The target is a protein containing a HicB-like antitoxin domain, from a toxin-antitoxin system. Its site combines several strands, the loops around them and one face of a helix, and the binder is an antibody Fv that meets this surface with both VH and VL.

Target sequence: MVSYTVIIETGKHNCSAYCPDLPGVIATGRTQEETFENMKSAITFHLEGLLEDNQEIPTPVSKAKTIRISRKHLCETVPA

Starting design: VH: QITLKESGPTLVKPTQTLTLTCTFSGFSLSTSFVILSWIRQPPGKALEWLASILFRDRKFYNPSLKSRLTVTKDTSKNQVVLTMTNMDPVDTATYYCARITPRDSNYWGQGTLVTVSS VL: DIQMTQSPSSLSTSVGDRVTITCRASQDIFSLLAWYQQKPGKAPKLLIYDATFLDSGVASRFSGSGSGTDFTFTISSLQPEDVATYFCQQIAYGLITFGQGTKLEIK

Predicted structure:
């Protein structure tokens, strides 16, 4: 089992996804859910291709975290 | 108002190195899913991809030409430079710089014809 | 390396006719395909991106369909100004590959 971090961005007409540890692997979709499923397929297909060519699959080194910052705190730290 | 413009020599002698500059405006190379590419088209023939700088500064090269190609960027000048070594008459083509993305429209420069001749 | 096989290589038909051009990818590229129009002496003009989305300002008679390996470009009713060469283009896996082109002419 190997886990890769995926970033999904909402655009004007579609959603797009990339993987920091797998350069060039991207996907699109009409919704975030569709884009995620397409990205899962793209990553799977890419990794299978690497293995068929006797290449090592890249080690995942990227992680994503969500940090919540209070707007009120930011305002309190700025001098008037 | 995204624009791209190719510049460089229009005539090169066999064995010389070609250096082309793409000057662009209206977008950033750091924008997600932006792929800045060099593409050429010999007169009357199909388009051939040469090289790209992807967002996050990853570079990809056409495998059949990789040993001859180098692409670099200068973000302070909004420029990307292509270097192609050991030019031959078969490399005579119009060279394009393009901004390509799966998210929306693609933009191409007008192209510059490079002739390789003695 | 991903091969794009485009057919037909040329097509001659009448104003008002339906035109169909196909591209086949040598491996799954999902929807990561664009269609371009190119007239002599000009840079390619994008018509359709991500297999099915019309670029801004492109006439509604142009359309694209397909996913995976088989893609179709259609002109529902050919107009005189549509005389051009048409290309598909893929961007999967960090590579860019173009179809060989279809030269479209009017009888």
């Amino acid at each position: 089992m190997v886990s890769y971090t995926v970033i999904i961005e909402t655009g004007k007409h579609n959603c797009s996804a990339y993987c920091p540890d797998l350069p060039g692997v991207i996907a699109t979709g009409r919704t975030q859910e569709e884009t995620f499923e397409n990205m899962k397929s793209a990553i799977t297909f890419h990794l299978e291709g690497l293995l068929e060519d006797n290449q090592e699959i890249p080690t995942p080194v990227s992680k994503a975290k969500t940090i919540r910052i209070s707007r009120k705190h930011l305002c309190e730290t700025v001098p008037a | 108002q995204i624009t791209l413009k190719e510049s460089g020599p229009t005539l090169v002698k066999p064995t010389q190195t070609l250096t082309l500059t793409c000057t662009f405006s209206g977008f950033s190379l750091s924008t997600s899913f932006v792929i800045l590419s060099w593409i050429r088209q010999p007169p009357g023939k199909a388009l051939e991809w040469l090289a790209s700088i992807l967002f996050r500064d990853r570079k990809f090269y056409n495998p059949s030409l990789k040993s001859r190609l180098t692409v670099t960027k200068d973000t302070s000048k909004n420029q990307v430079v292509l270097t192609m070594t050991n030019m031959d008459p078969v490399d005579t083509a119009t060279y394009y710089c393009a901004r390509i993305t799966p998210r929306d429209s693609n933009y191409w420069g007008q192209g510059t014809l490079v002739t390789v001749s003695s | 390396d991903i091969q794009m096989t485009q057919s037909p290589s040329s097509l001659s038909t009448s104003v008002g006719d339906r035109v169909t051009i196909t591209c086949r990818a040598s491996q799954d590229i999902f929807s990561l395909l664009a269609w371009y129009q190119q007239k002599p002496g000009k840079a390619p003009k994008l018509l359709i991106y991500d297999a099915t989305f019309l670029d801004s300002g492109v006439a509604s008679r142009f359309s694209g369909s397909g996913s995976g390996t088989d893609f179709t470009f259609t002109i529902s009713s050919l107009q005189p100004e549509d005389v051009a060469t048409y290309f598909c283009q893929q961007i999967a896996y960090g590579l860019i590959t173009f179809g060989q082109g279809t030269k479209l002419e009017i009888k």

Every complex here is a model, and every binding outcome is a prediction, not a measurement. Residues are numbered sequentially along each chain, without an antibody numbering scheme.

At the start, VH covers the target's Glu9 and the stretch from Ser16 to Gly24, while VL reaches the helix around Phe45. Both chains touch target Asn14, Gly24, Ile26 and Thr28. Each step makes one substitution in the parent, meaning the best design so far, and is judged against it.

We begin with VL Leu32 to Tyr, which the prediction flags as probably looser than the parent. This CDR-L1 leucine rests against target Ile26, a simple pairing of aliphatic side chains. The tyrosine variant cannot be placed reliably, so its contacts are unknown, though a longer, rigid ring may be hard to fit here. Leucine stays.

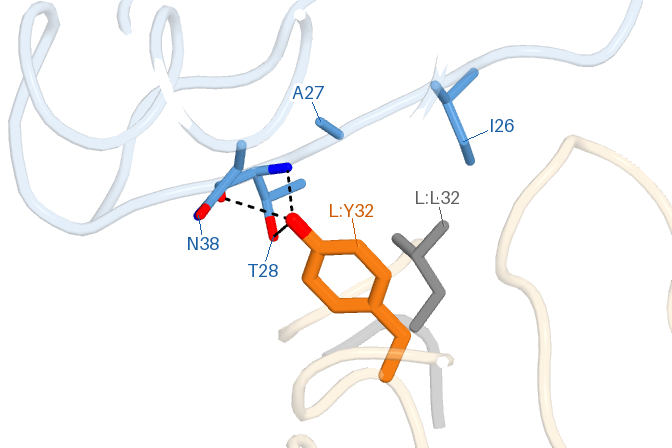
VL Leu32 to Tyr, with the old side chain in gray, the new one in orange, and target Ile26, Ala27, Thr28 and Asn38 in blue. The close-ups each come from a single predicted structure, whose polar contacts are dashed; the text goes by what most predictions agree on, which may be fewer bonds.

For VH Leu54 to Phe, the bottom line is that predicted binding is essentially unaffected. The leucine, in CDR-H2, only grazes target Gly24, whereas the phenyl ring lies against it. Glycine leaves its backbone accessible to a flat ring, but this contact alone seems to be worth little, and the substitution is not kept.

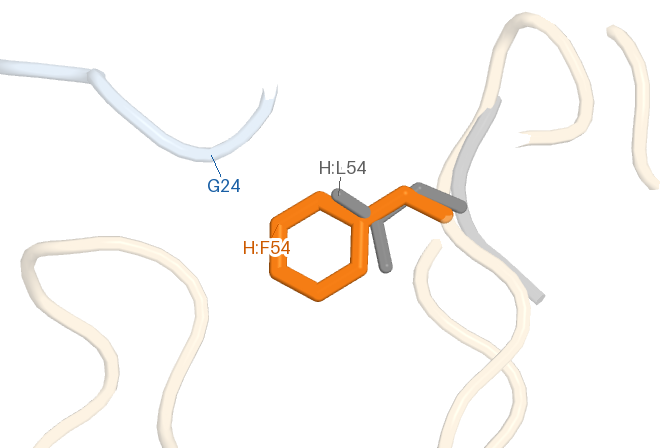
VH Leu54 to Phe, beside target Gly24.

The binder bearing VH Phe33 to Tyr is expected to hold the target about as well as the parent. In CDR-H1, the phenylalanine spreads over target Glu9, Ser16, Ala17, Tyr18 and Ile26; tyrosine merely brushes Glu9 and Ser16. Meanwhile VH Ser32 gains packing against target Tyr18, and VH Arg103 gains a hydrogen bond to target Ser16. These gains may offset the loss. Phenylalanine is retained.

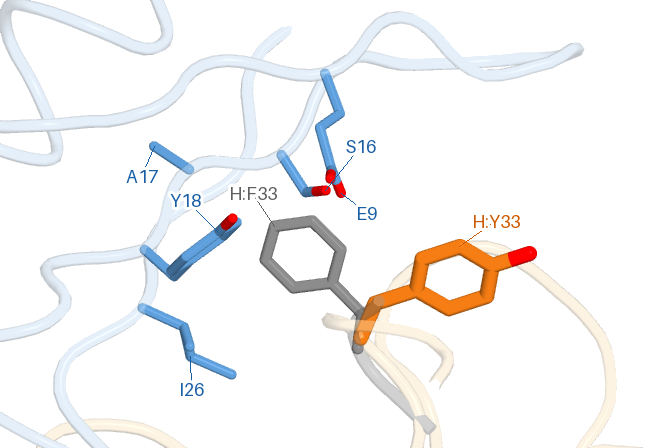
VH Phe33 to Tyr, with target Glu9, Ser16, Ala17, Tyr18 and Ile26.

Computed for VH Arg103 to Met: weaker binding. This CDR-H3 arginine makes a salt bridge with target Glu9 and leans on Ser16 of the target. With methionine, the model gives no dependable arrangement. Methionine is long and flexible but uncharged, so the missing ion pair is the likely cost, and arginine stays.

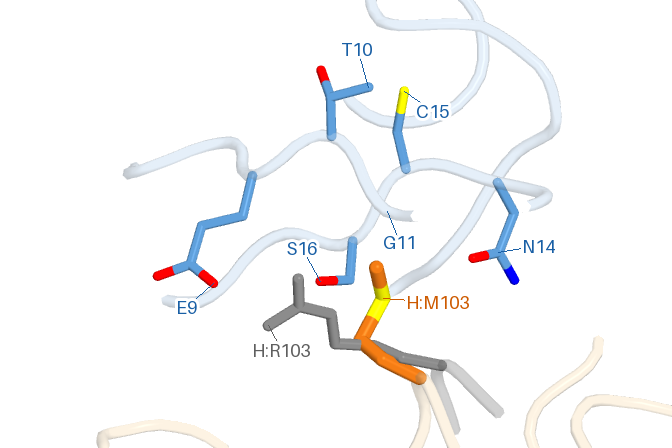
VH Arg103 to Met, near target Glu9, Gly11, Asn14 and Ser16.

VL Phe53 to Gln is flagged in the modelling as probably looser than the parent. The CDR-L2 ring sits against Asn14 in a target loop, and how the glutamine variant sits is uncertain. An amide might seem a natural partner for asparagine, but the result suggests that a broad, rigid face serves better. The parent is unchanged.

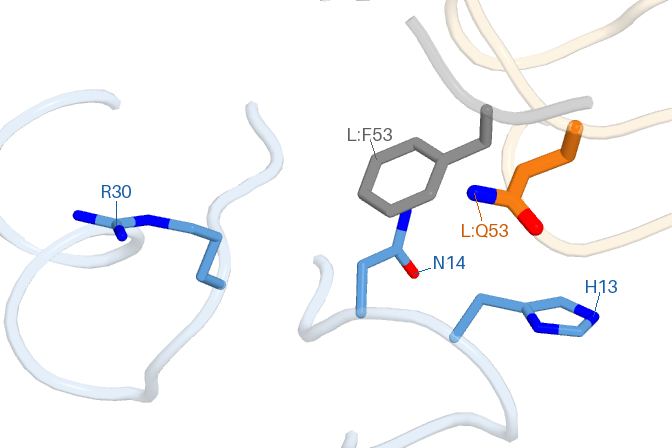
VL Phe53 to Gln, with target His13, Asn14 and Arg30.

The upshot of VL Asp50 to Pro is poorer predicted binding. Also in CDR-L2, the aspartate hydrogen-bonds to target Asn14 and Thr28 and packs against the latter. There is no trustworthy geometry for the variant. Proline removes the carboxylate and constrains the backbone, and either could be responsible. We keep the aspartate.

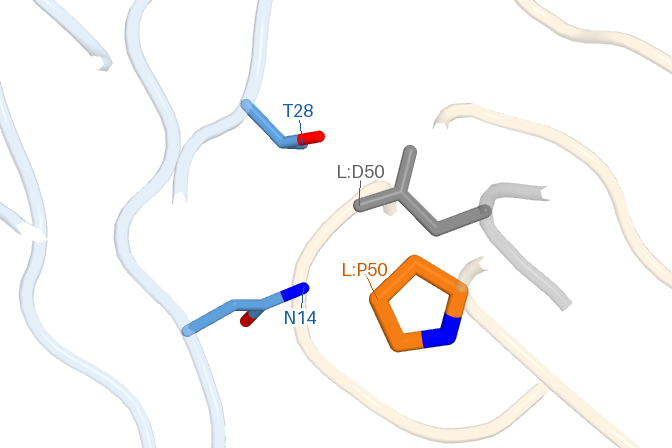
VL Asp50 to Pro, beside target Asn14 and Thr28.

With VL Tyr49 to Ile, the binder is predicted to stick less well than the parent. This framework tyrosine makes only glancing contact with target His13, and the isoleucine variant has no well-defined binding mode. So light a contact does not explain the loss; perhaps the ring supports the neighbouring loops. Tyrosine remains.

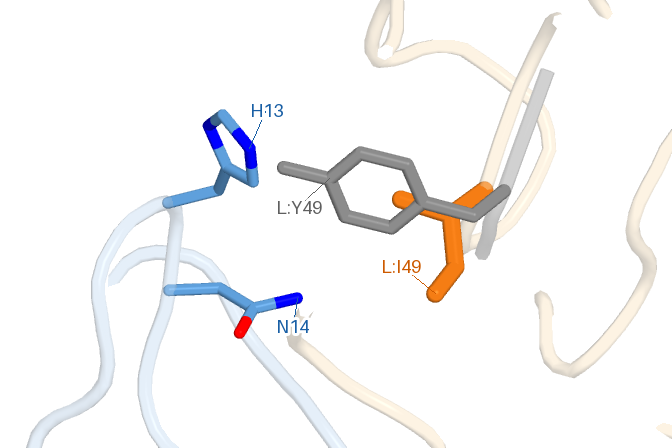
VL Tyr49 to Ile, near target His13 and Asn14.

For VH Leu54 to Trp, the computation gives tighter binding. Where leucine hardly reaches target Gly24, the indole covers it and extends to target Ile26. Phenylalanine reaches only the glycine and makes no real difference, so the added hydrophobic contact with the isoleucine is the likely source of the gain. This variant becomes the parent.

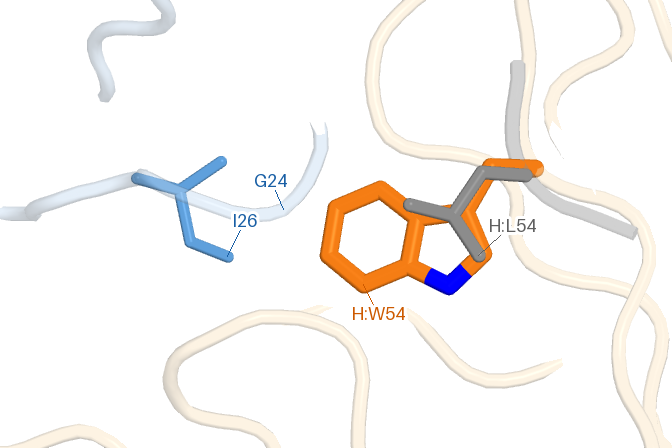
VH Leu54 to Trp, with target Gly24 and Ile26.

VH Phe60 to Tyr comes out of the prediction as probably looser than this new parent. The CDR-H2 phenylalanine rests on target Pro23. Tyrosine packs against both Pro23 and Gly24 of the target and hydrogen-bonds to their backbone, so the contacts alone would suggest a gain. One possibility is that stripping water from the hydroxyl costs more than those bonds return. Phenylalanine stays.

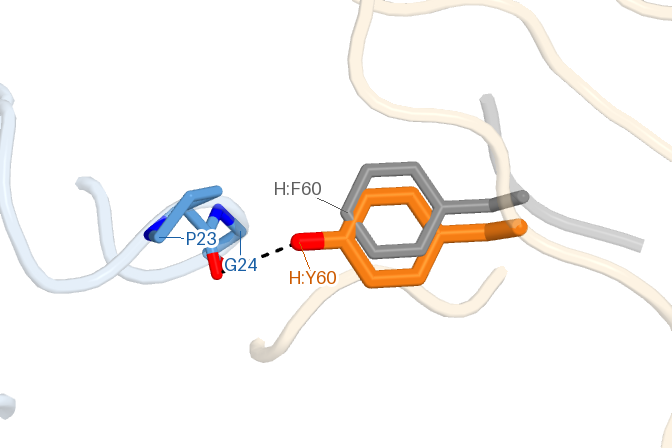
VH Phe60 to Tyr, beside target Pro23 and Gly24.

The bottom line on VH Arg58 to Trp is a large improvement in predicted binding. From its place in CDR-H2, arginine packs only against target Pro23, while tryptophan spans Pro20 and Pro23 of the same target loop. Proline rings pair well with aromatic faces, and the indole appears broad enough to use both. The substitution is carried forward alongside VH Trp54.

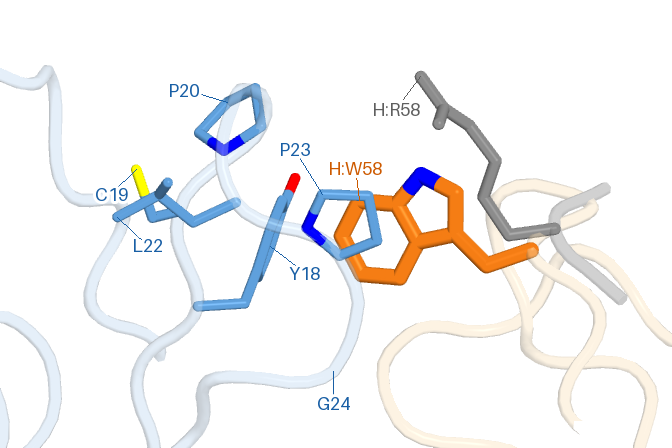
VH Arg58 to Trp, with target Tyr18, Pro20, Leu22 and Pro23.

The binder carrying VH Trp58 to Tyr is expected to grip the target less well than the parent. Tyrosine keeps the contact with target Pro23 but loses Pro20. Aromatic character alone is apparently insufficient without the reach of the fused rings, so tryptophan is retained.

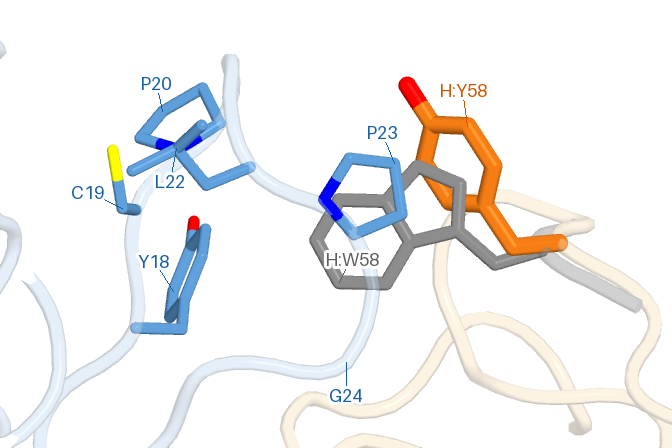
VH Trp58 to Tyr, near target Pro20, Leu22 and Pro23.

Computed for VH Trp58 to Met: much weaker binding. Of the two target prolines, methionine likewise touches only Pro23. A slim, flexible side chain seems a poor replacement for the indole face even though it is hydrophobic, and the parent stands.

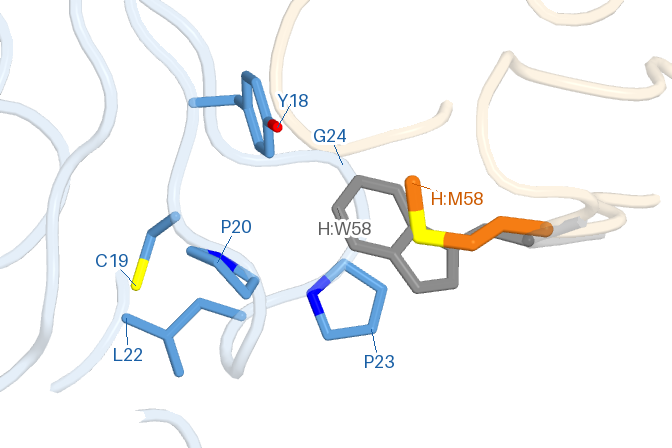
VH Trp58 to Met, with target Tyr18, Pro20 and Pro23.

The prediction marks VH Trp58 to Gly as probably far looser than the parent. Without a side chain, the position loses both target prolines and makes no persistent contact at all. Glycine may also make CDR-H2 more mobile, although the lost packing is the simpler explanation. The substitution is dropped.

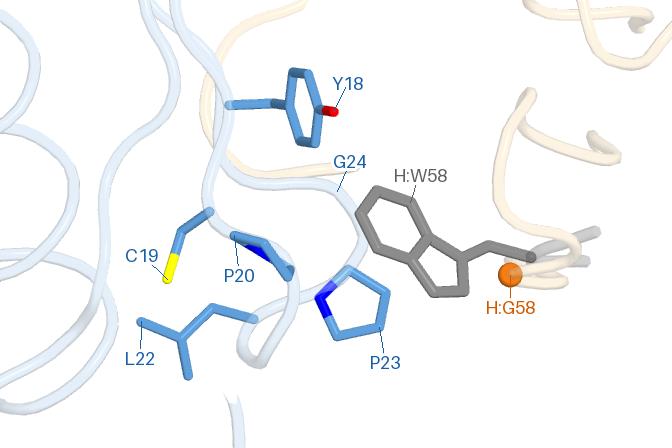
VH Trp58 to Gly, near target Pro20, Pro23 and Gly24.

The net result of VL Tyr93 to Arg is little change in predicted binding. This CDR-L3 tyrosine lies against Ala42 and Phase-adjacent Phe45 on the target helix; arginine instead packs against target His46 and hydrogen-bonds to it. The main-chain hydrogen bond with target Gly24 survives, and VH Pro102 picks up contact with target Ile26. It looks like an even trade around a preserved backbone anchor, and tyrosine stays.

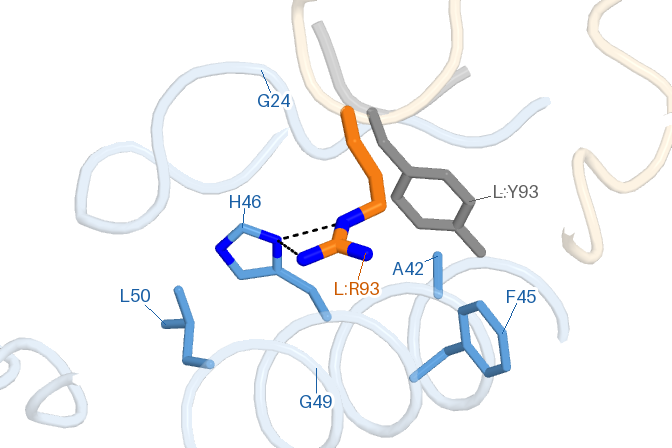
VL Tyr93 to Arg, with target Gly24, Ala42, Phe45 and His46.

With VH Trp58 to Glu, the binder is modelled as sticking less well than the parent. Glutamate touches target Pro23 but not Pro20, and VL Tyr93 also loses its packing against target Ala42. Again the shortfall accompanies a missing Pro20 contact, though the contacts do not explain why glutamate suffers less than methionine. Tryptophan is kept.

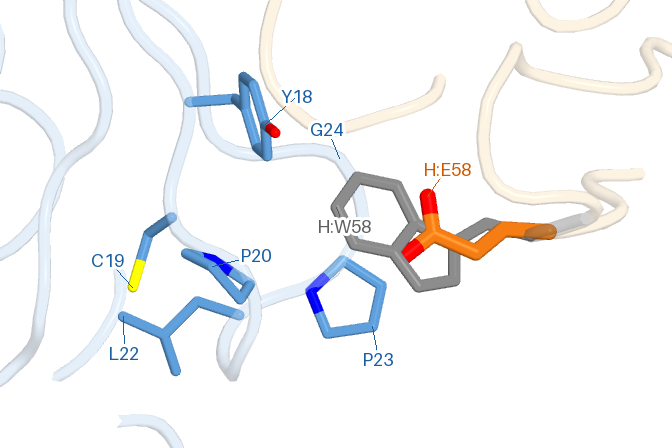
VH Trp58 to Glu, beside target Pro20, Leu22 and Pro23.

For VL Phe30 to Gln, computed binding is tighter. The CDR-L1 phenylalanine lies across Asn38, Ser41 and Ala42 of the target helix. Glutamine concentrates on Asn38, packing against it and hydrogen-bonding to its backbone. Elsewhere, VH Pro102 gains contact with target Ile26, and VL Tyr93 with target Val25. The benefit may come from the new bond, from closer seating of the other loops, or from both. This becomes the parent.

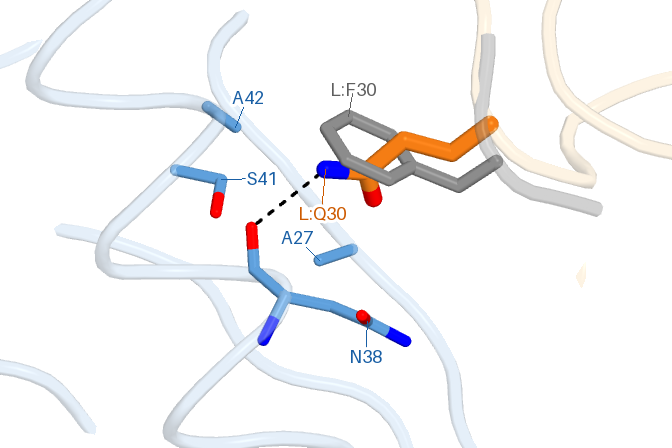
VL Phe30 to Gln, with target Ala27, Asn38, Ser41 and Ala42.

VL Ser31 to Thr is, by prediction, probably indistinguishable from the parent. Both residues hydrogen-bond from CDR-L1 to target Thr28. The hydroxyl is conserved, and the extra methyl seems neither to find a partner nor to get in the way. Serine stays.

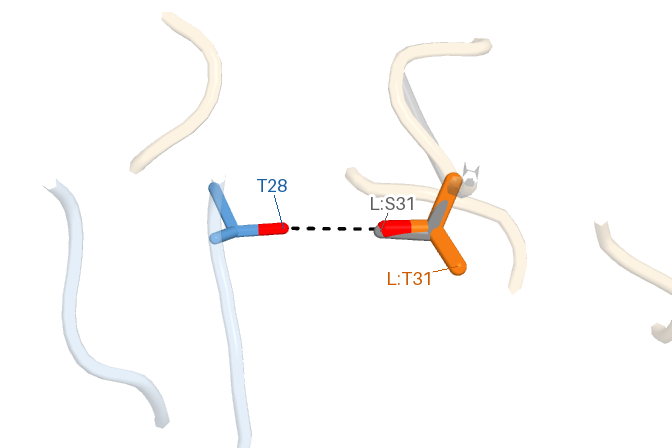
VL Ser31 to Thr, beside target Thr28.

The best design overall carries VH Leu54 to Trp, VH Arg58 to Trp and VL Phe30 to Gln. It is predicted to bind far better than the starting design, and its interface is modelled with confidence.

Final design: VH: QITLKESGPTLVKPTQTLTLTCTFSGFSLSTSFVILSWIRQPPGKALEWLASIWFRDWKFYNPSLKSRLTVTKDTSKNQVVLTMTNMDPVDTATYYCARITPRDSNYWGQGTLVTVSS VL: DIQMTQSPSSLSTSVGDRVTITCRASQDIQSLLAWYQQKPGKAPKLLIYDATFLDSGVASRFSGSGSGTDFTFTISSLQPEDVATYFCQQIAYGLITFGQGTKLEIK

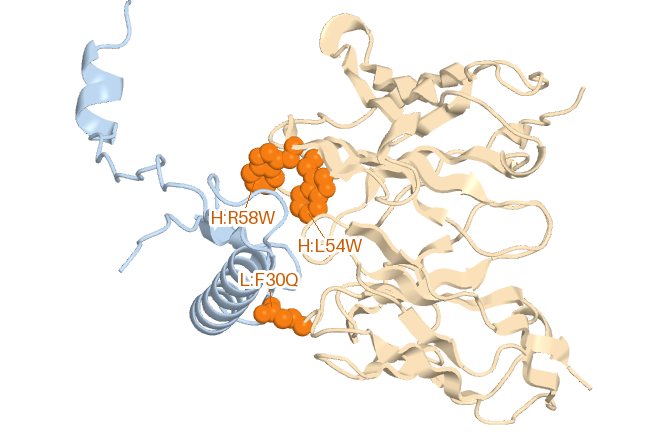
The whole final complex, with the target in pale blue, the binder in pale orange and the side chains that differ from the start as orange spheres.

What the predictions favor most is broad aromatic surface from CDR-H2 over the target loop running from Pro20 to Ile26. Tryptophan at VH 58 spans both prolines, and tryptophan at VH 54 reaches across target Gly24 to Ile26; none of the other side chains tried at either position does as much. Around this patch, the models favor specific polar partners: VH Arg103 for target Glu9, VL Asp50 for target Asn14 and Thr28, and VL Gln30 for the backbone of target Asn38. VL Tyr93 and Gly94 add main-chain hydrogen bonds to target Gly24.

There is some latitude, since Phe or Tyr at VH 33, Ser or Thr at VL 31, and Tyr or Arg at VL 93 give similar predicted binding. The predictions argue against tyrosine in place of VL Leu32 or VH Phe60, even though the latter substitution adds hydrogen bonds. On the replacements tried, they also argue against giving up the rings of VL Tyr49 and Phe53, the charges of VH Arg103 and VL Asp50, and above all the indole at VH 58.